# Tuning a nanobody against A-type ATP synthase subunit F

The target was subunit F of an archaeal A-type ATP synthase.

Target sequence: MMAELAVVGREQFVVGFQLAGIRTIFQPGDDPYRTFQEIRANKNISVVIVDEDVLNRLDLHDRSEIEDSVNPVFVPLSEEASQENLRRLIRKSVGVDLWEQK

Starting nanobody, numbered sequentially along its chain: QVQLQESGGGLVAAGGSLRLSCAASGNVSGIFAMGWYRQAPGKERELVASITVDGGENYADSVKGRFTISRDNAKNTVYLAMASLKPEDTAVYYCAALDPGFFIGLLGAGGVKVYWGQGTQVTVSS

Predicted complex (target, then binder):
Amino acid sequence: MMAELAVVGREQFVVGFQLAGIRTIFQPGDDPYRTFQEIRANKNISVVIVDEDVLNRLDLHDRSEIEDSVNPVFVPLSEEASQENLRRLIRKSVGVDLWEQK
Amino acid sequence: QVQLQESGGGLVAAGGSLRLSCAASGNVSGIFAMGWYRQAPGKERELVASITVDGGENYADSVKGRFTISRDNAKNTVYLAMASLKPEDTAVYYCAALDPGFFIGLLGAGGVKVYWGQGTQVTVSS
């Protein structure tokens, strides 16, 4: 049985995935954490592509819980490069910028 | 640049049939998929049906078995055949087209390349 890919995001984020044939789509309402709980309850979903704007609406505790999930794995993406956000998160956690050289 | 022109909307009695058309023009060689969305008053816009260049079809559960999407590659046109129409199908129907550049944008290289039509009203009277 093949594990299912899901996509979570605003309309403009999810529409391309929908047109390309991805069936498991979530557009969160006023409470995005409830949407993530619904997704985690579905054992058929193993990978979730996440609109970073949705993650930004969570408080730090809830966001950390989603980012630390291993089943399903949440993969945050944006229409811009996501590497800037990853770099920022690591800098806050470690206190140094691993990408900064010389 | 892709322009989409919908046609075929109108008023139809419940249980009736209607066929929507969406013609794509402009730089159409890059279109990977086309489809139909709908938006009823006070509701979010939802996918109705989509079709890829390979012929893969996808339908919303609410229309499966009643609606059929098809395409004429020579005319760059997609059709939505709607049968057994219900008042709940009343909405503005929008054609959409996907350029593969959408996925390049998710990797940080470019902008979103989904094109939209202006919409056509479908009204199903009881």
């Amino acid at each position: 049985m093949m594990a299912e890919l899901a996509v979570v995001g605003r309309e403009q984020f999810v529409v391309g995935f929908q047109l390309a044939g991805i069936r498991t789509i979530f557009q969160p309402g006023d409470d995005p954490y409830r949407t993530f709980q619904e997704i985690r309850a579905n054992k058929n979903i193993s990978v979730v592509i996440v609109d970073e704007d949705v993650l930004n609406r969570l408080d730090l505790h809830d966001r950390s819980e989603i980012e630390d999930s291993v089943n399903p794995v949440f993969v945050p993406l944006s229409e811009e490069a996501s590497q800037e956000n990853l770099r920022r998160l690591i800098r806050k956690s470690v206190g140094v910028d691993l990408w900064e050289q010389k | 640049q892709v322009q989409l022109q919908e046609s075929g909307g109108g008023l139809v009695a419940a249980g009736g049939s209607l066929r929507l058309s969406c013609a794509a023009s402009g730089n159409v060689s890059g279109i990977f998929a086309m489809g139909w969305y709908r938006q009823a008053p006070g509701k979010e816009r939802e996918l109705v049906a989509s079709i890829t260049v390979d012929g893969g079809e996808n339908y919303a559960d609410s229309v499966k078995g009643r609606f059929t999407i098809s395409r004429d590659n020579a005319k760059n046109t997609v059709y939505l055949a709607m049968a057994s129409l219900k008042p709940e199908d009343t909405a503005v129907y929008y054609c959409a087209a996907l350029d593969p550049g959408f996925f390049i944008g998710l990797l940080g290289a470019g902008g979103v390349k989904v094109y939209w039509g202006q919409g056509t009203q479908v009204t199903v009277s009881s």

All structures and effects described here came from computational prediction, not measurement.

## CDR3 and the surface around target Leu19

The first candidate had leucine in place of the nanobody's Phe103, alanine in place of Gly105 and leucine in place of Gly108. Phe103 had rested on target Phe17 and Ala20, while the glycines made little or no contact. The calculation strongly disfavored this combination. No reliable binding arrangement emerged, so the cause could not be traced.

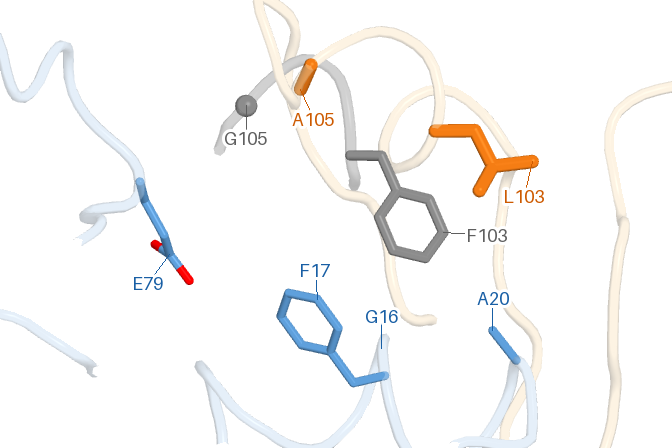
Leucine at 103 and alanine at 105 (orange) are overlaid on the earlier residues (gray), with target Gly16, Phe17, Ala20 and Glu79 in blue. Each close-up shows one of several predicted models, with close polar atoms joined by dashes; the text goes by what most predictions agree on, which may be fewer bonds.

Next came methionine in place of Ala96 and isoleucine in place of Val114. Both original residues had touched target Leu19, and Val114 also met target Val15. The pair was predicted to destabilize the complex greatly. The nanobody could not be placed with confidence, perhaps because larger side chains crowded an already close fit.

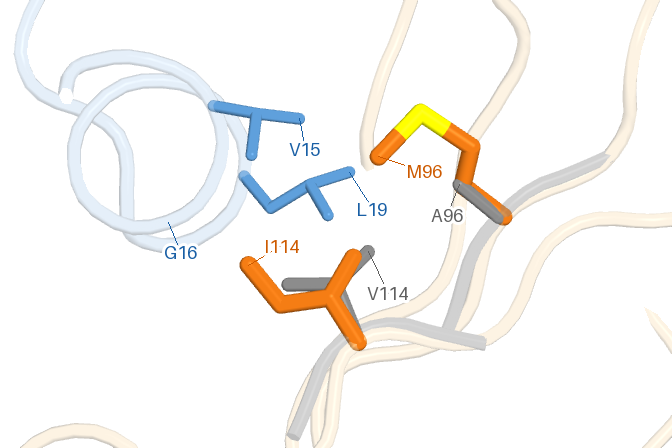
Methionine at 96 and isoleucine at 114 are laid onto the earlier pose beside target Val15, Gly16 and Leu19.

Proline in place of Gly35 was combined with leucine in place of Phe102 and serine in place of Gly105. Gly35 had grazed target Leu19, Phe102 had covered target Gly16 and Phe17, and Gly105 had no steady partner. This candidate was heavily disfavored. Its placement was uncertain, though proline may have disturbed the strand around position 35.

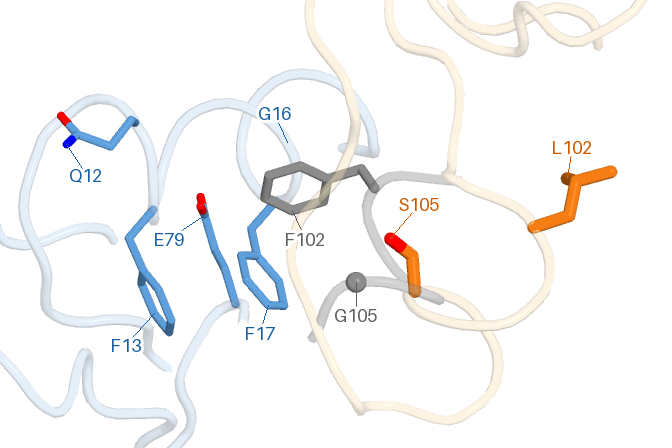
Leucine at 102 and serine at 105 are laid onto the earlier pose near target Phe13, Gly16 and Phe17.

Another candidate put methionine in place of Gly35, beside target Leu19, and serine in place of Gly110, which lacked a steady contact. A large destabilization was predicted, with no dependable pose. Since both proline and methionine accompanied severe losses, position 35 may have had little room for a side chain.

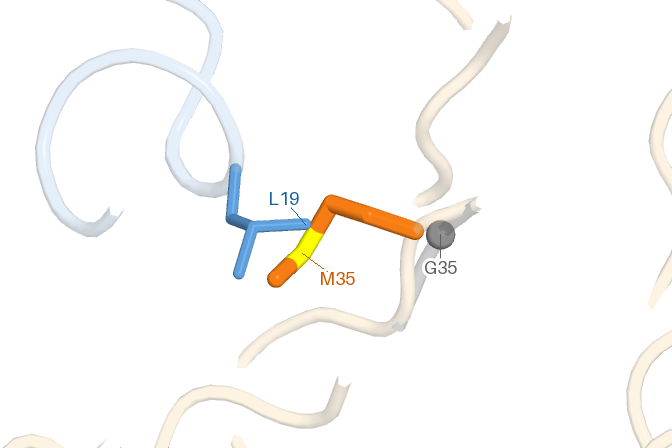
Methionine at 35 is laid onto the earlier pose next to target Leu19.

Leucine in place of Ala97, which had brushed target Leu19, came with tyrosine in place of Phe103, the partner of target Phe17 and Ala20. Predicted stability was essentially unchanged, and the starting design remained the baseline. In a shifted pose, Leu97 had no steady partner, Tyr103 met target Gln101, and the nanobody's Phe32 reached target Ile90, Ser93 and Val94. These gains may have offset lost packing on target Leu19.

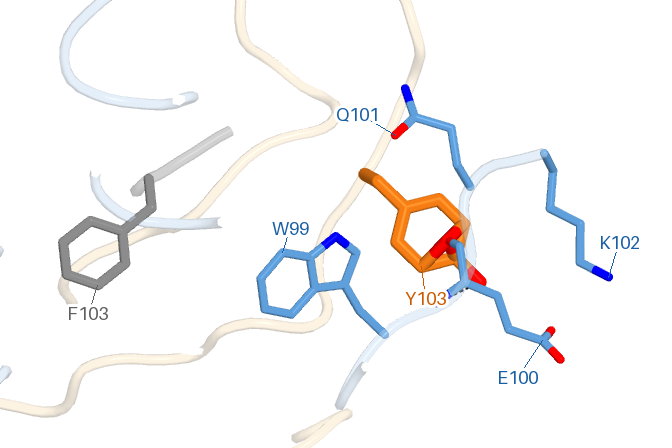
Tyrosine at 103 is shown with target Trp99, Glu100, Gln101 and Lys102.

The next changes were leucine in place of Ser50, isoleucine in place of the nanobody's Leu98 and tryptophan in place of Phe103. Between them, the old residues had covered target Gly16, Phe17, Leu19 and Ala20. The calculation sharply disfavored the set and found no trustworthy pose. Added bulk or altered branching may have fitted this patch poorly.

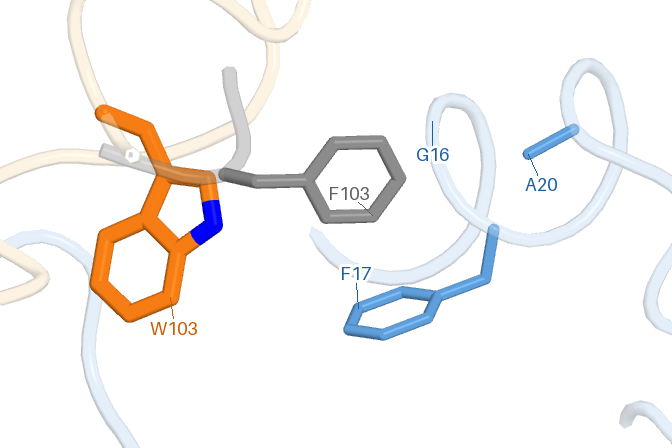
Tryptophan at 103 is laid onto the earlier pose near target Gly16, Phe17 and Ala20.

## CDR1 and CDR2

Tyrosine in place of Phe32, which had leaned on target Ala20, was paired with alanine in place of Val112, which had no steady contact. This was predicted to stabilize the complex and became the baseline. Tyr32 kept the old contact and added target Val96 and Leu98, while Ala112 remained unengaged. The broader aromatic contact was a plausible reason, although neither change was tested alone.

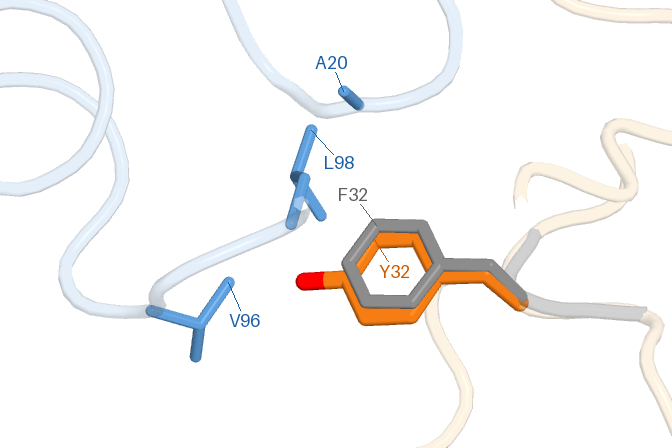
Tyrosine at 32 is shown with target Ala20, Val96 and Leu98.

On that baseline came serine in place of Gly30, arginine in place of Ser50 and serine in place of Ala109. Only Ser50 had reached the target, lightly, at Gln18 and Leu19. The calculation favored the candidate, and all three changes were carried forward. Arg50 lay against target Leu19 and hydrogen-bonded to its backbone, while neither new serine found a steady partner. Arginine's long stem and polar tip may have suited this site.

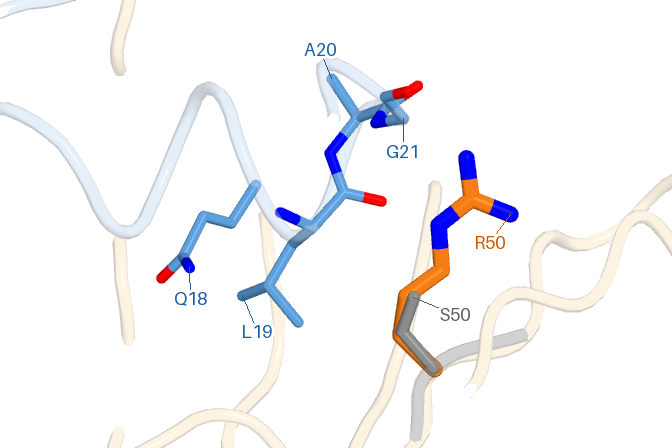
Arginine at 50 is shown beside target Gln18, Leu19, Ala20 and Gly21.

## CDR3 and the target's C-terminal region

Leucine in place of Pro100 was tried with arginine in place of Ile104 and threonine in place of the unengaged Gly110. Pro100 had contacted target Leu98 and Gln101, and Ile104 had skimmed target Trp99. The set was predicted to destabilize the complex and was dropped. Leu100 reached target Ile90 and Trp99, but Arg104 and Thr110 held no steady contacts. Phe102 also lost target Phe13, which may have contributed.

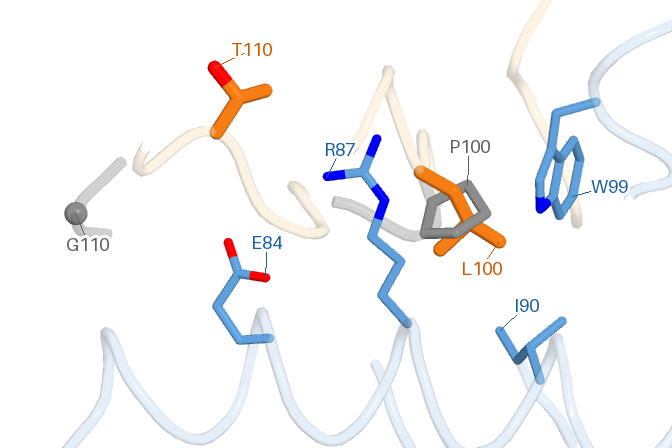
Leucine at 100 and threonine at 110 appear with target Glu84, Arg87, Ile90 and Trp99.

A related candidate again had leucine in place of Pro100 and arginine in place of Ile104, now with tyrosine in place of Phe102, which had lain against target Phe13, Gly16 and Phe17. Favored by the calculation, it became the baseline. The pose shifted: Leu100 met target Ile90 and Trp99 and made a backbone hydrogen bond to target Arg87. Tyr102 joined it on Trp99, and Arg104 grazed target Lys102. The contrast with the previous candidate could have reflected gaining Tyr102, keeping Gly110, or both.

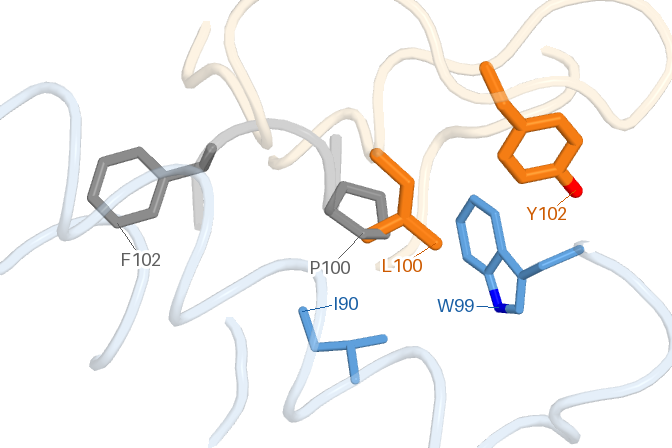
Leucine at 100 and tyrosine at 102 appear with target Ile90 and Trp99.

Serine in place of Asp54, which had no steady partner, accompanied threonine in place of Gly110, now lightly touching target Gln83 and Arg87. The calculation disfavored the pair. Thr110's backbone hydrogen-bonded to target Arg87, but Tyr102 lost target Trp99, suggesting that the aromatic packing was worth more than the new bond.

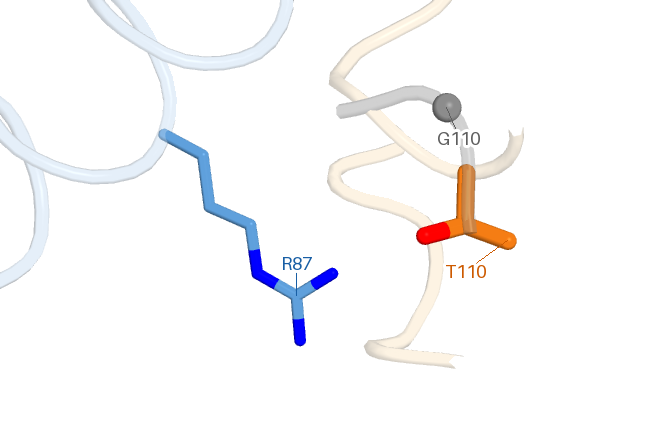
Threonine at 110 is shown beside target Arg87.

The same two changes were then joined by serine in place of Gly101, which had brushed target Arg87. Destabilization was predicted. None of the three new residues held a steady contact, and as the nanobody moved, Tyr32 traded target Ala20, Ile90 and Val94 for Val96. New hydrogen bonds to target Leu19 and Arg23 apparently did not compensate.

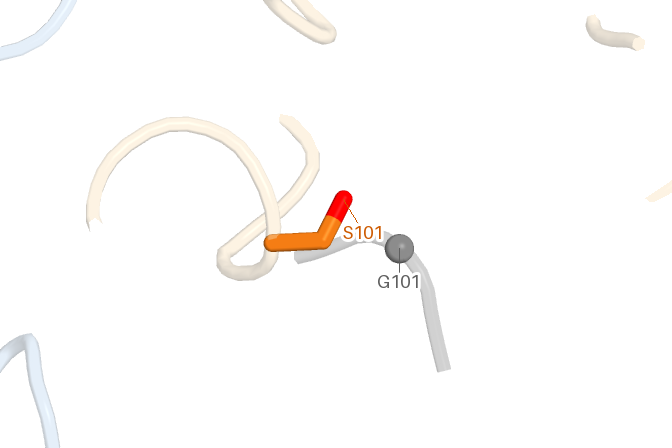
Serine at 101 is shown with no target residue close enough to draw.

Serine in place of Arg50 was combined with serine in place of Gly108. Arg50 had rested on target Leu19, and Gly108's backbone had hydrogen-bonded to target Arg87. This candidate was disfavored. In the altered pose, Ser50 still met target Leu19, but Ser108 only grazed target Glu79, and Leu100 and Tyr102 both left target Trp99. A disturbed CDR3 loop was a possible cause.

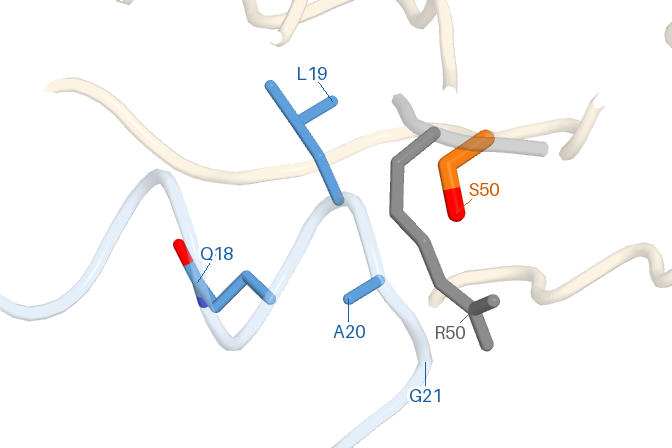
Serine at 50 is shown beside target Gln18, Leu19, Ala20 and Gly21.

Serine in place of Gly101 and threonine in place of Gly110, both near target Arg87, were next tried with Asp54 intact. They were predicted to destabilize the complex. Thr110 packed against that arginine and Ser101 had no steady partner, while Leu100 and Tyr102 lost target Trp99. The loop may have needed glycine's flexibility to position those side chains.

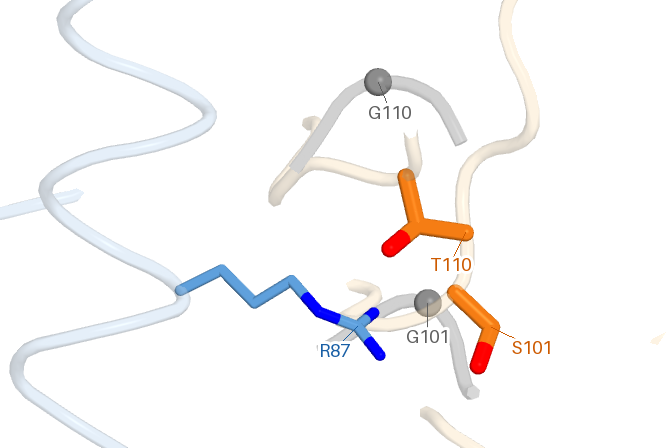
Serine at 101 and threonine at 110 appear with target Arg87.

Another candidate carried tryptophan in place of Leu100, tyrosine in place of Arg104 and serine in place of Gly111. Leu100 had engaged target Arg87, Ile90 and Trp99, whereas the others made only glancing contacts. The calculation disfavored it. The pose changed, with Tyr104 packing against target Trp99 and Gln101 and bonding to their backbones. However, Trp100 moved to target Lys102 and Tyr32 lost target Ile90 and Val94, so surrendered hydrophobic packing probably outweighed the gains.

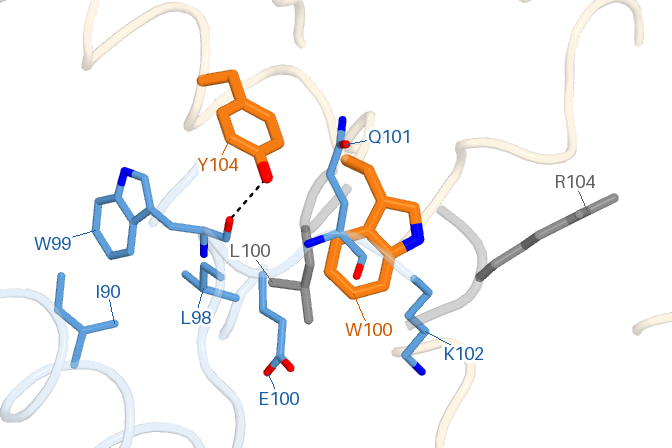
Tryptophan at 100 and tyrosine at 104 appear with target Ile90, Trp99, Gln101 and Lys102.

## CDR2 and the base of CDR3

Aspartate in place of Asn58 came with valine in place of the nanobody's Leu98. Asn58 had skimmed target Gly21 and Arg23, while Leu98 had spanned target Gly16, Leu19, Ala20 and Leu86. The predicted effect was destabilizing. Asp58 formed a salt bridge with target Arg23 in a shifted pose, but Val98 retained only target Gly16 and Leu19. Valine was probably too short to bridge both target helices.

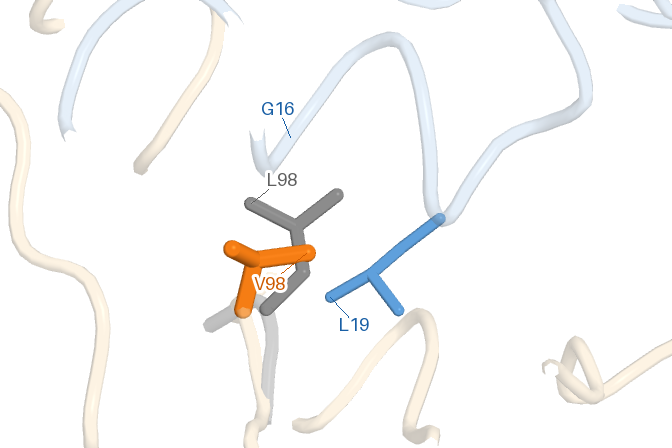
Valine at 98 is shown with target Gly16 and Leu19.

## What this target wants from a binder

The best design, strongly favored by the calculation over the start, carried Ser30, Tyr32, Arg50, Leu100, Tyr102, Arg104, Ser109 and Ala112.

Final sequence: QVQLQESGGGLVAAGGSLRLSCAASGNVSSIYAMGWYRQAPGKERELVARITVDGGENYADSVKGRFTISRDNAKNTVYLAMASLKPEDTAVYYCAALDLGYFRGLLGSGGAKVYWGQGTQVTVSS

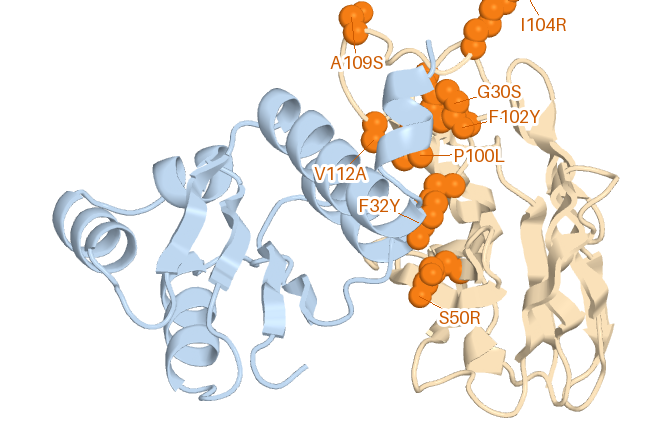
The final complex shows the target in pale blue, the nanobody in pale orange and the changed side chains as orange spheres.

The predictions favored covering two hydrophobic patches. Around target Val15 and Leu19, they favored keeping the nanobody's small Ala33, aromatic Tyr37 and Trp116, and aliphatic Leu98 and Val114, with Arg50 alongside. On target Ile90, Val94 and Trp99, they favored aromatic side chains at binder positions 32 and 102 and leucines at 100 and 107. Polar links completed the modelled interface: Arg45 to target Glu11, Tyr37 to target Gln18, and the CDR3 backbone to target Gln83 and Arg87.

The predictions argued against enlarging binder positions 35 and 96, putting β-branched residues at 98, replacing CDR3 glycines, or trading hydrophobic packing for an extra polar bond. Because every candidate combined changes, these preferences for individual positions remained inferences.